# Nanobody substitutions against a VRR-NUC domain-containing protein

The surface this nanobody covers is a largely helical patch on a VRR-NUC domain-containing protein from Nesterenkonia, where nonpolar side chains lie beside charged ones.

Target: MRRQHTKRMSEAELQSAVVDMLTLYGWKWHHETDSRKSKRGFPDFIAAHTSGRLMLIELKGYNSRGRLGKVTVEQQQWLDVWRQVGAWIDGHQISSHAWKPENLHSGAILRALDIRKR

Starting nanobody: QVQLQESGGGLVQAGGSLRLSCAASRSISIPAMYNWYRQPPGMQRELVATIFSSGSTLYADSVKGRFTISRDRARNTVYLQMNSLKPEDTGVYYCNAAYRDYYTGEVLEYWGQGTQVTVSS

This is the structural model for those sequences.
């Protein structure tokens, strides 16, 4: 039987690529590493850039069984609040994202983090 | 200044393989990413593959499962292994590296001059 599956990107692998891009493009960022001390569902990353941009970022990757992590109700509530706040601010300087490996592969993450291009 | 030099291009029949190399002129800080781009005849340059300093990789949909990007830190060289080549893979392949300048904070990109890959049917 021919194997159809390629190795799918874990959340940790996605995180490493995102951290490399945040660092490359000059973002100041914080990664929440202890969820027990955080409000339930708070995003994995908060990132700011002196160009006036702020991002709240949730990452999801595939587990060893090939299942993609899901955004929880609490996580979605946090992302939605920040998205609504950003909609009030002219120019959409605040944004929130739930990124998965497909967003890396499509180039969407790179385009969002490359502040040299608007 | 870092200079990038591609090699390993050439003429190959469909279904064949090639391995491209991209050698950096000197050992410097690990770039945030190395990229391979290609420019098909009469078309715009397109991203083919990326390797991040973390070791994570990404690939264009058109090459997934056929192409593999890798690096040899000791030789300051990045590779693109291209298997099961198709005529639509024909183009000039460019190596690209991206760094953050330590002093200015600017993103610096370095490009090779390109190597021709031609896949005949």
């Amino acid at each position: 039987m021919r194997r159809q599956h390629t190795k799918r990107m874990s959340e940790a692998e996605l995180q490493s690529a995102v951290v490399d891009m945040l660092t490359l493009y000059g973002w100041k960022w914080h990664h929440e590493t202890d969820s027990r001390k955080s409000k339930r569902g708070f995003p994995d990353f908060i990132a700011a850039h002196t160009s006036g941009r702020l991002m709240l970022i949730e990452l999801k990757g595939y587990n060893s069984r090939g299942r993609l992590g899901k955004v929880t109700v609490e996580q979605q509530q946090w992302l939605d609040v920040w998205r609504q706040v950003g909609a009030w601010i002219d120019g959409h300087q605040i944004s929130s994202h739930a990124w998965k490996p497909e967003n890396l592969h499509s180039g969407a993450i790179l385009r969002a983090l490359d502040i040299r291009k608007r | 200044q870092v200079q990038l030099q591609e090699s390993g291009g050439g003429l190959v029949q469909a279904g064949g393989s090639l391995r491209l190399s991209c050698a950096a002129s000197r050992s410097i800080s690990i770039p945030a990413m190395y990229n391979w781009y290609r420019q098909p005849p009469g078309m715009q340059r397109e991203l083919v593959a990326t390797i991040f300093s973390s070791g994570s990789t990404l690939y264009a949909d058109s090459v997934k499962g056929r192409f593999t990007i890798s690096r040899d830190r000791a030789r300051n060289t990045v590779y693109l292994q291209m298997n099961s080549l198709k005529p639509e893979d024909t183009g000039v392949y460019y190596c690209n590296a991206a760094y953050r300048d330590y002093y200015t904070g600017e993103v610096l990109e370095y490009w090779g001059q390109g190597t021709q890959v031609t896949v005949s049917s």

All structures and binding outcomes here are computed, not measured in the lab. Numbering runs sequentially along each chain, without an antibody scheme. Each candidate is made from the reference, the best design so far, and compared with it. Residues belong to the binder unless marked as the target's.

## Candidate 1

Q: Is T57K + R100L + V107D predicted to hold onto the target as well as the starting design?

A: No, far less well, and the start remains the reference. In CDR3, R100 rests on target L24, and V107 on target L24, Y25 and R116; T57 in CDR2 only grazes target M9. The variant has no reliable pose. Aspartate may suit the nonpolar patch poorly, but the substitutions cannot be judged separately.

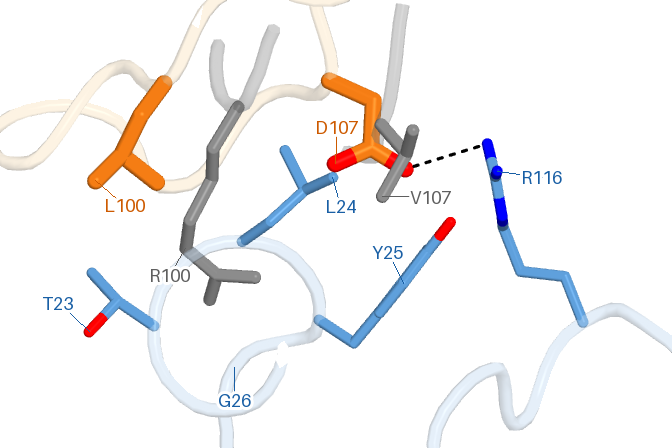
R100L and V107D near target L24, Y25 and R116, with old side chains gray, new ones orange and target residues blue. Each close-up shows one of several predicted models, with close polar atoms joined by dashes; only those that persist from model to model count as bonds in the text.

## Candidate 2

Q: Does S54D + L58T + R100Q help or hurt predicted binding?

A: It hurts greatly and is dropped. In the reference, S54 of CDR2 hydrogen-bonds to target D20, while L58 and R100 touch target L104 and L24 respectively. No convincing placement emerges for the variant. Repulsion between D54 and target D20 is one possible cause.

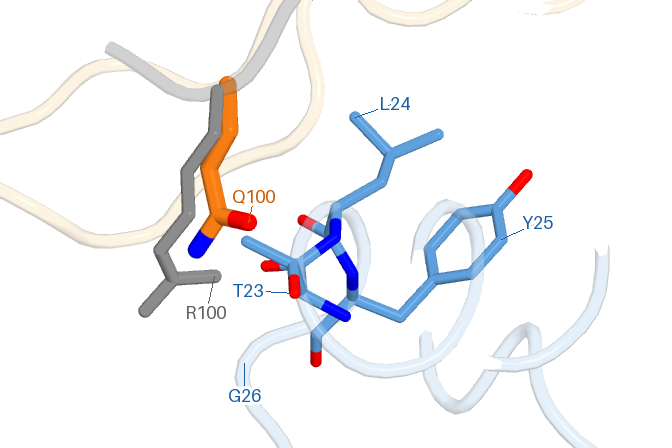
R100Q near target T23, L24, Y25 and G26, with the variant laid onto the earlier pose.

## Candidate 3

Q: Is L58A expected to make the binder stick better?

A: Yes, much better, and it joins the reference. Leucine at this CDR2 position meets target L104; alanine keeps that contact and adds target H105. The smaller side chain probably lets the binder settle closer to the helix.

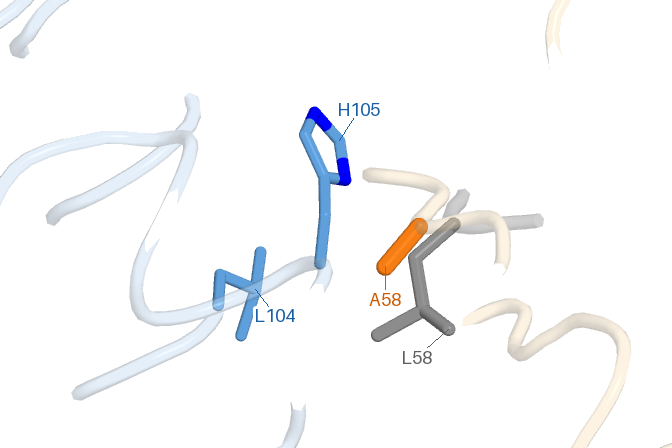
L58A beside target L104 and H105.

## Candidate 4

Q: Which way does predicted affinity move with S54T?

A: Sharply downward, so the reference stands. S54 lies against target S16 and bonds to target D20 through both backbone and side chain. Threonine also has a hydroxyl, yet the model cannot place this variant with confidence. Its extra methyl may crowd the site or strain the CDR2 turn.

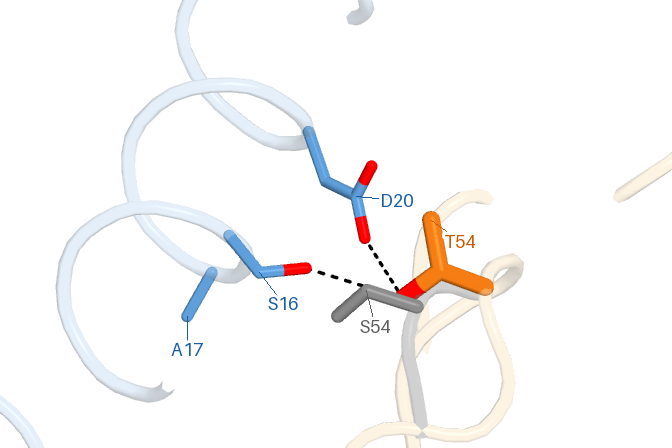
S54T near target S16, A17 and D20.

## Candidate 5

Q: Would S54A + S56T be predicted to bind better or worse than the reference?

A: Better, and both are carried forward. A54 gives up the side-chain bond to target D20 but keeps the backbone one, while S53 switches from a side-chain to a backbone bond with that aspartate. T56 preserves serine's hydrogen bond to the backbone of target E13 and adds packing against target M9, E13 and A17. Its methyl plausibly fills spare room, though neither substitution is isolated.

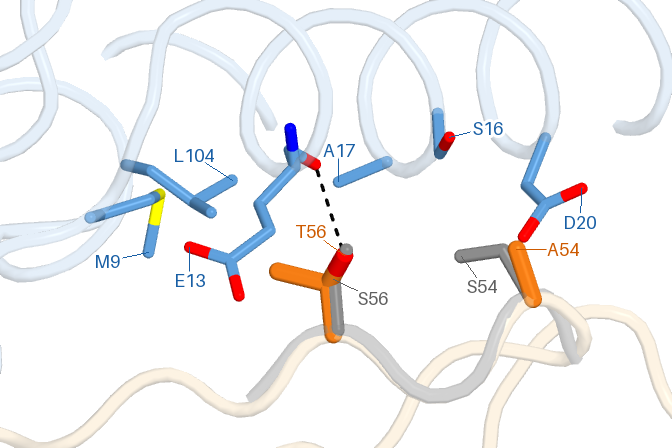
S54A and S56T near target M9, E13, S16, A17 and D20.

## Candidate 6

Q: In the model, does S53E + Y59R + R100G still hold on as well?

A: No, far less well, and it is set aside. E53 keeps the backbone bond to target D20 but brings like charges close. R59 lacks the backbone bond from Y59 to target H105, and A58 also loses that histidine. G100 all but leaves target L24. A new contact between M33 and target Y25 apparently cannot compensate.

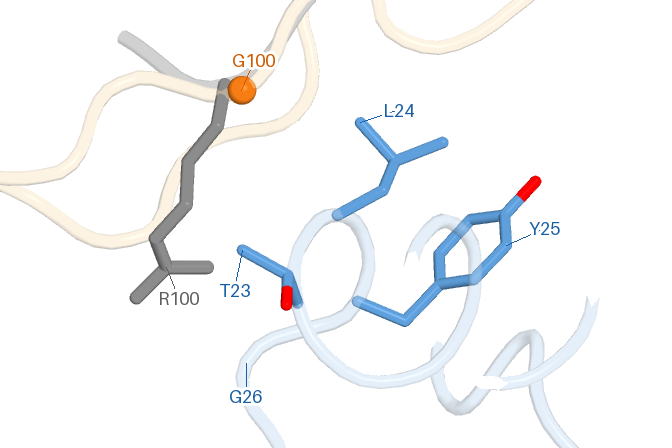
R100G near target T23, L24, Y25 and G26.

## Candidate 7

Q: Is S53E + T56I + R100H predicted to help or hurt?

A: It hurts badly, leaving the reference unchanged. Without a hydroxyl, I56 loses the bond to target E13, and it packs against that residue alone. E53 again retains its backbone bond to target D20. H100 still touches target L24, while A32 loses it and M33 picks up target L24 and Y25. The lost bond and the added negative charge could both matter.

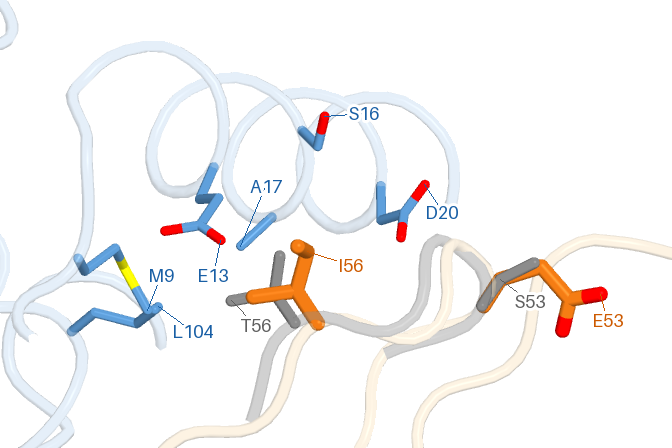
S53E and T56I near target M9, E13, A17 and D20.

## Candidate 8

Q: Does F52E improve predicted binding?

A: No, it makes it much worse, and phenylalanine stays. This CDR2 ring sits among target A17, D20, M21 and L104; with glutamate, no dependable pose is found. A carboxylate is probably costly in a largely nonpolar hollow bordered by an aspartate.

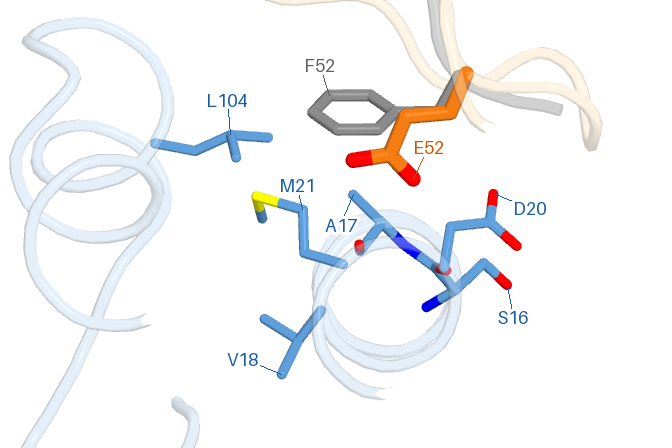
F52E near target A17, D20, M21 and L104, with the variant laid onto the earlier pose.

## Candidate 9

Q: Where does computed affinity go with I30N + A32N + Y99R?

A: Upward, and all three enter the reference. In CDR1, N32 keeps alanine's contact with target L24, and its amide also packs against and hydrogen-bonds to target D20. S53 regains its side-chain bond to that aspartate as A54 loses its backbone bond, and M33 trades target L110 for L24. Position 30 makes no steady contact, and position 99 only brushes target L24, before and after. N32 is the likeliest contributor, although it is not tested alone.

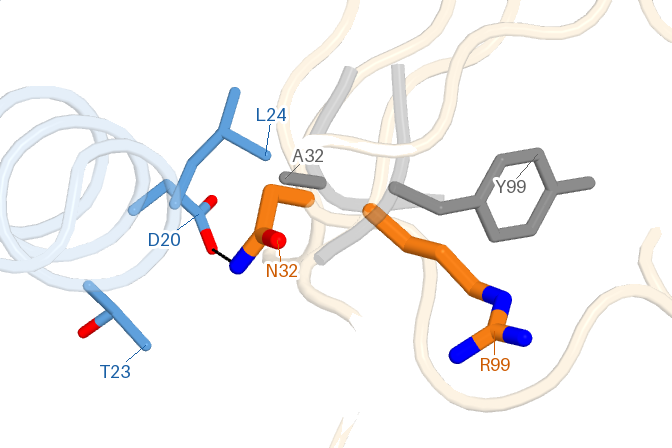
A32N and Y99R near target D20, T23 and L24.

## Candidate 10

Q: Should S53Q + V107G bind better or worse than the reference, according to the model?

A: Far worse, so neither is kept. Q53 retains only the backbone bond to target D20, and N32 loses that aspartate altogether. G107 hardly reaches target L24, where valine covers target L24, Y25 and R116. Although M33 regains target L110, both the polar and the nonpolar parts of the interface appear weakened.

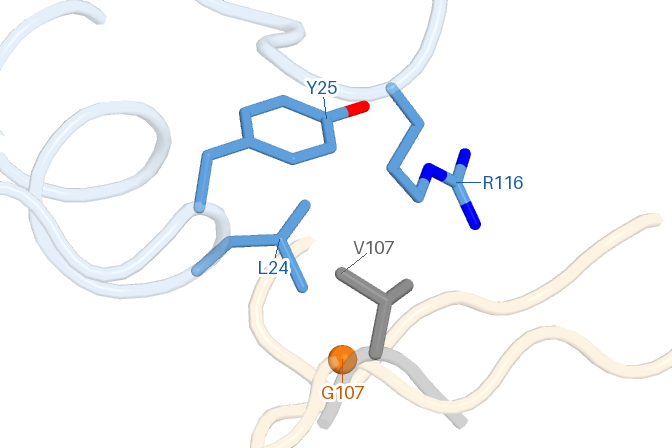
V107G near target L24, Y25 and R116.

## Candidate 11

Q: Is the A54P variant expected to keep the reference's grip?

A: No, it holds far less well and is discarded. Alanine only skims target S16 and D20. Proline presses against the aspartate, while N32 loses its hold there and T56 loses target M9. New contacts form, from K64 to target H105 and from R100 to target G26, but the rigid ring seems to disturb the fit around the aspartate.

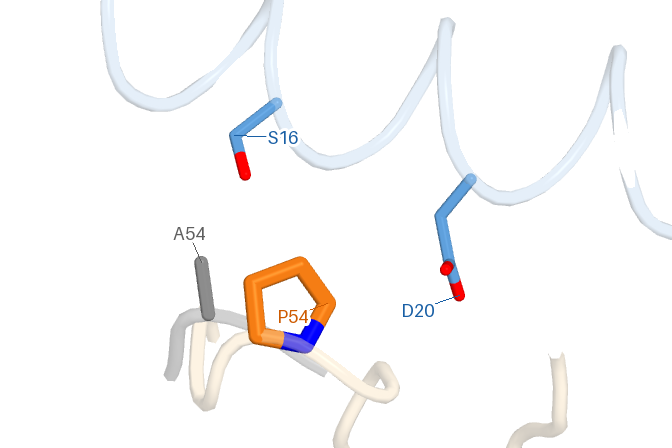
A54P beside target S16 and D20.

## Candidate 12

Q: Does the prediction have T56N + R100N + E109Q helping or hurting?

A: Hurting, by a wide margin, so the reference remains. These substitutions replace the threonine bonded to target E13, the arginine on target L24, and the CDR3 glutamate that forms a salt bridge with target R116. Neutral glutamine cannot supply that charge pairing, but without a trustworthy pose the cause is unresolved.

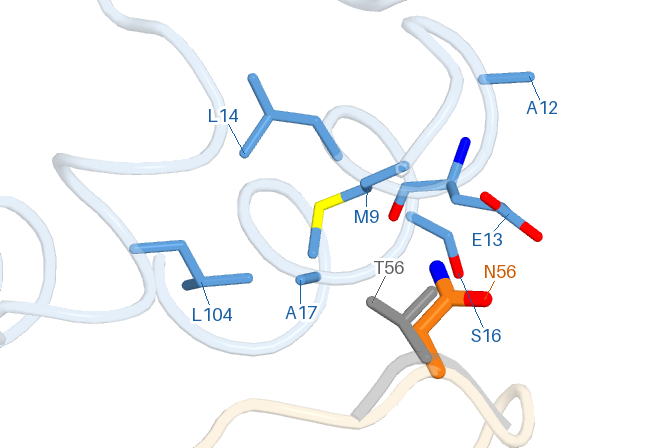
T56N near target M9, E13 and A17, with the variant laid onto the earlier pose.

## Candidate 13

Q: Would F52L + R100F give a stickier binder in the model?

A: No, predicted binding is much worse, and the pair is dropped. The binder adopts a different pose: L52 meets target D80, V81 and Q84, and F100 meets target R83. Leucine may underfill the hollow that F52 occupies, though losing the arginine on target L24 could also be responsible.

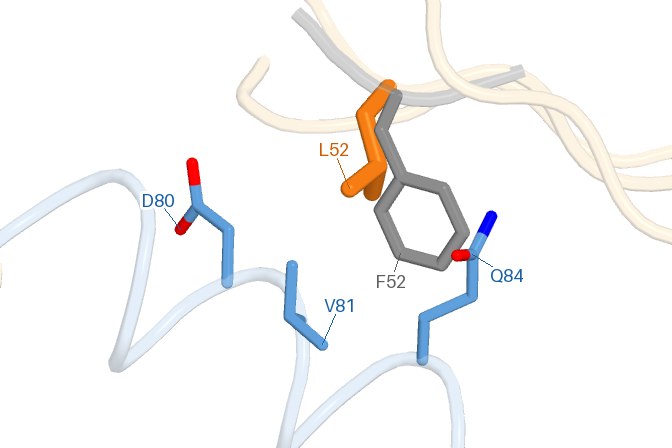
F52L near target D80, V81 and Q84, with the old binder laid onto the new pose.

## Candidate 14

Q: In which direction does N32F + A98K shift predicted affinity?

A: Downward, and the reference is retained. F32 makes no lasting contact, giving up asparagine's bond to target D20 and its packing on target L24. In CDR3, A98 sits against that leucine, whereas K98 only grazes target L24, Y25 and R116. P31 gains target T23 and L24, and M33 gains target L110, but the larger replacements appear to fit less well.

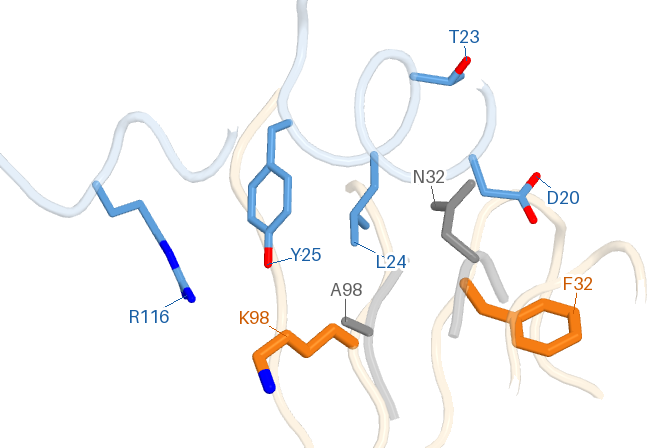
N32F and A98K near target D20, T23, L24, Y25 and R116.

## Candidate 15

Q: Is F52Y + Y59R modelled as binding better or worse than the reference?

A: Neither; it is about the same and is not adopted. Y52 keeps the ring contacts with target A17, D20, M21 and L104. R59 packs against target H105 in place of a backbone bond, and T56 gains a hydrogen bond to target S16. This suggests that Y59R is not the main problem in candidate 6.

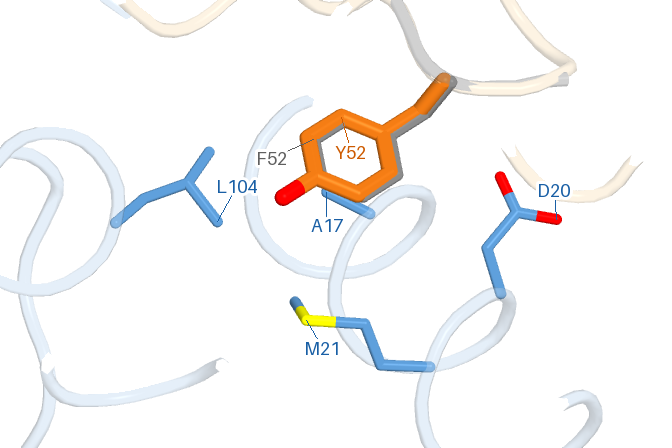
F52Y among target A17, D20, M21 and L104.

## Candidate 16

Q: Is F52W + A58G predicted to hold on as well as before?

A: No, less well, so the reference stays. W52 touches the same target residues as phenylalanine, while G58 loses target L104 and nearly loses target H105. The missing methyl is a plausible cause, but tryptophan's bulk may contribute.

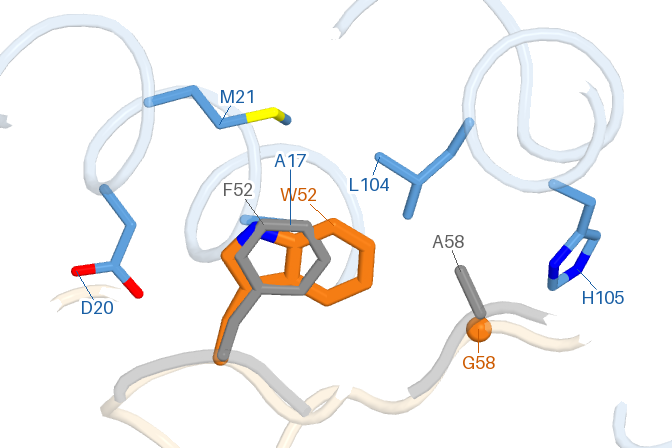
F52W and A58G near target A17, D20, M21, L104 and H105.

## The best design

Candidate 9 is best overall, carrying I30N + A32N + S54A + S56T + L58A + Y99R. It has a confidently modelled interface and is predicted to bind far better than the start.

Final nanobody: QVQLQESGGGLVQAGGSLRLSCAASRSISNPNMYNWYRQPPGMQRELVATIFSAGTTAYADSVKGRFTISRDRARNTVYLQMNSLKPEDTGVYYCNAARRDYYTGEVLEYWGQGTQVTVSS

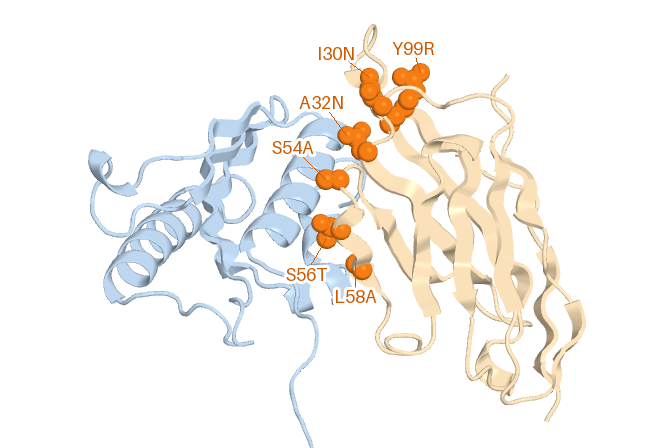
The final complex, with the target pale blue, the binder pale orange and side chains that differ from the start as orange spheres.

## What this target wants

The predictions favor an aromatic ring at binder position 52, against target A17, M21 and L104: phenylalanine, or possibly tyrosine. Around target D20 they favor small, neutral hydrogen-bonding residues, N32 and S53. Threonine at 56 combines packing with a bond to the backbone of target E13. Alanine suits 58, against target L104 and H105, while position 54 appears to need something small, alanine or serine.

Target L24 is covered by M33, A98, R100 and V107, and E109 pairs with target R116. Every candidate replacing R100 or V107 fares far worse, though always alongside other substitutions, so keeping them is a precaution.

The clearest things to avoid are glutamate at 52, threonine or proline at 54, and leucine at 58. Combined substitutions also argue, less firmly, against acidic residues near target D20, bulky ones at 32 or 98, and glycine where a side chain supplies packing.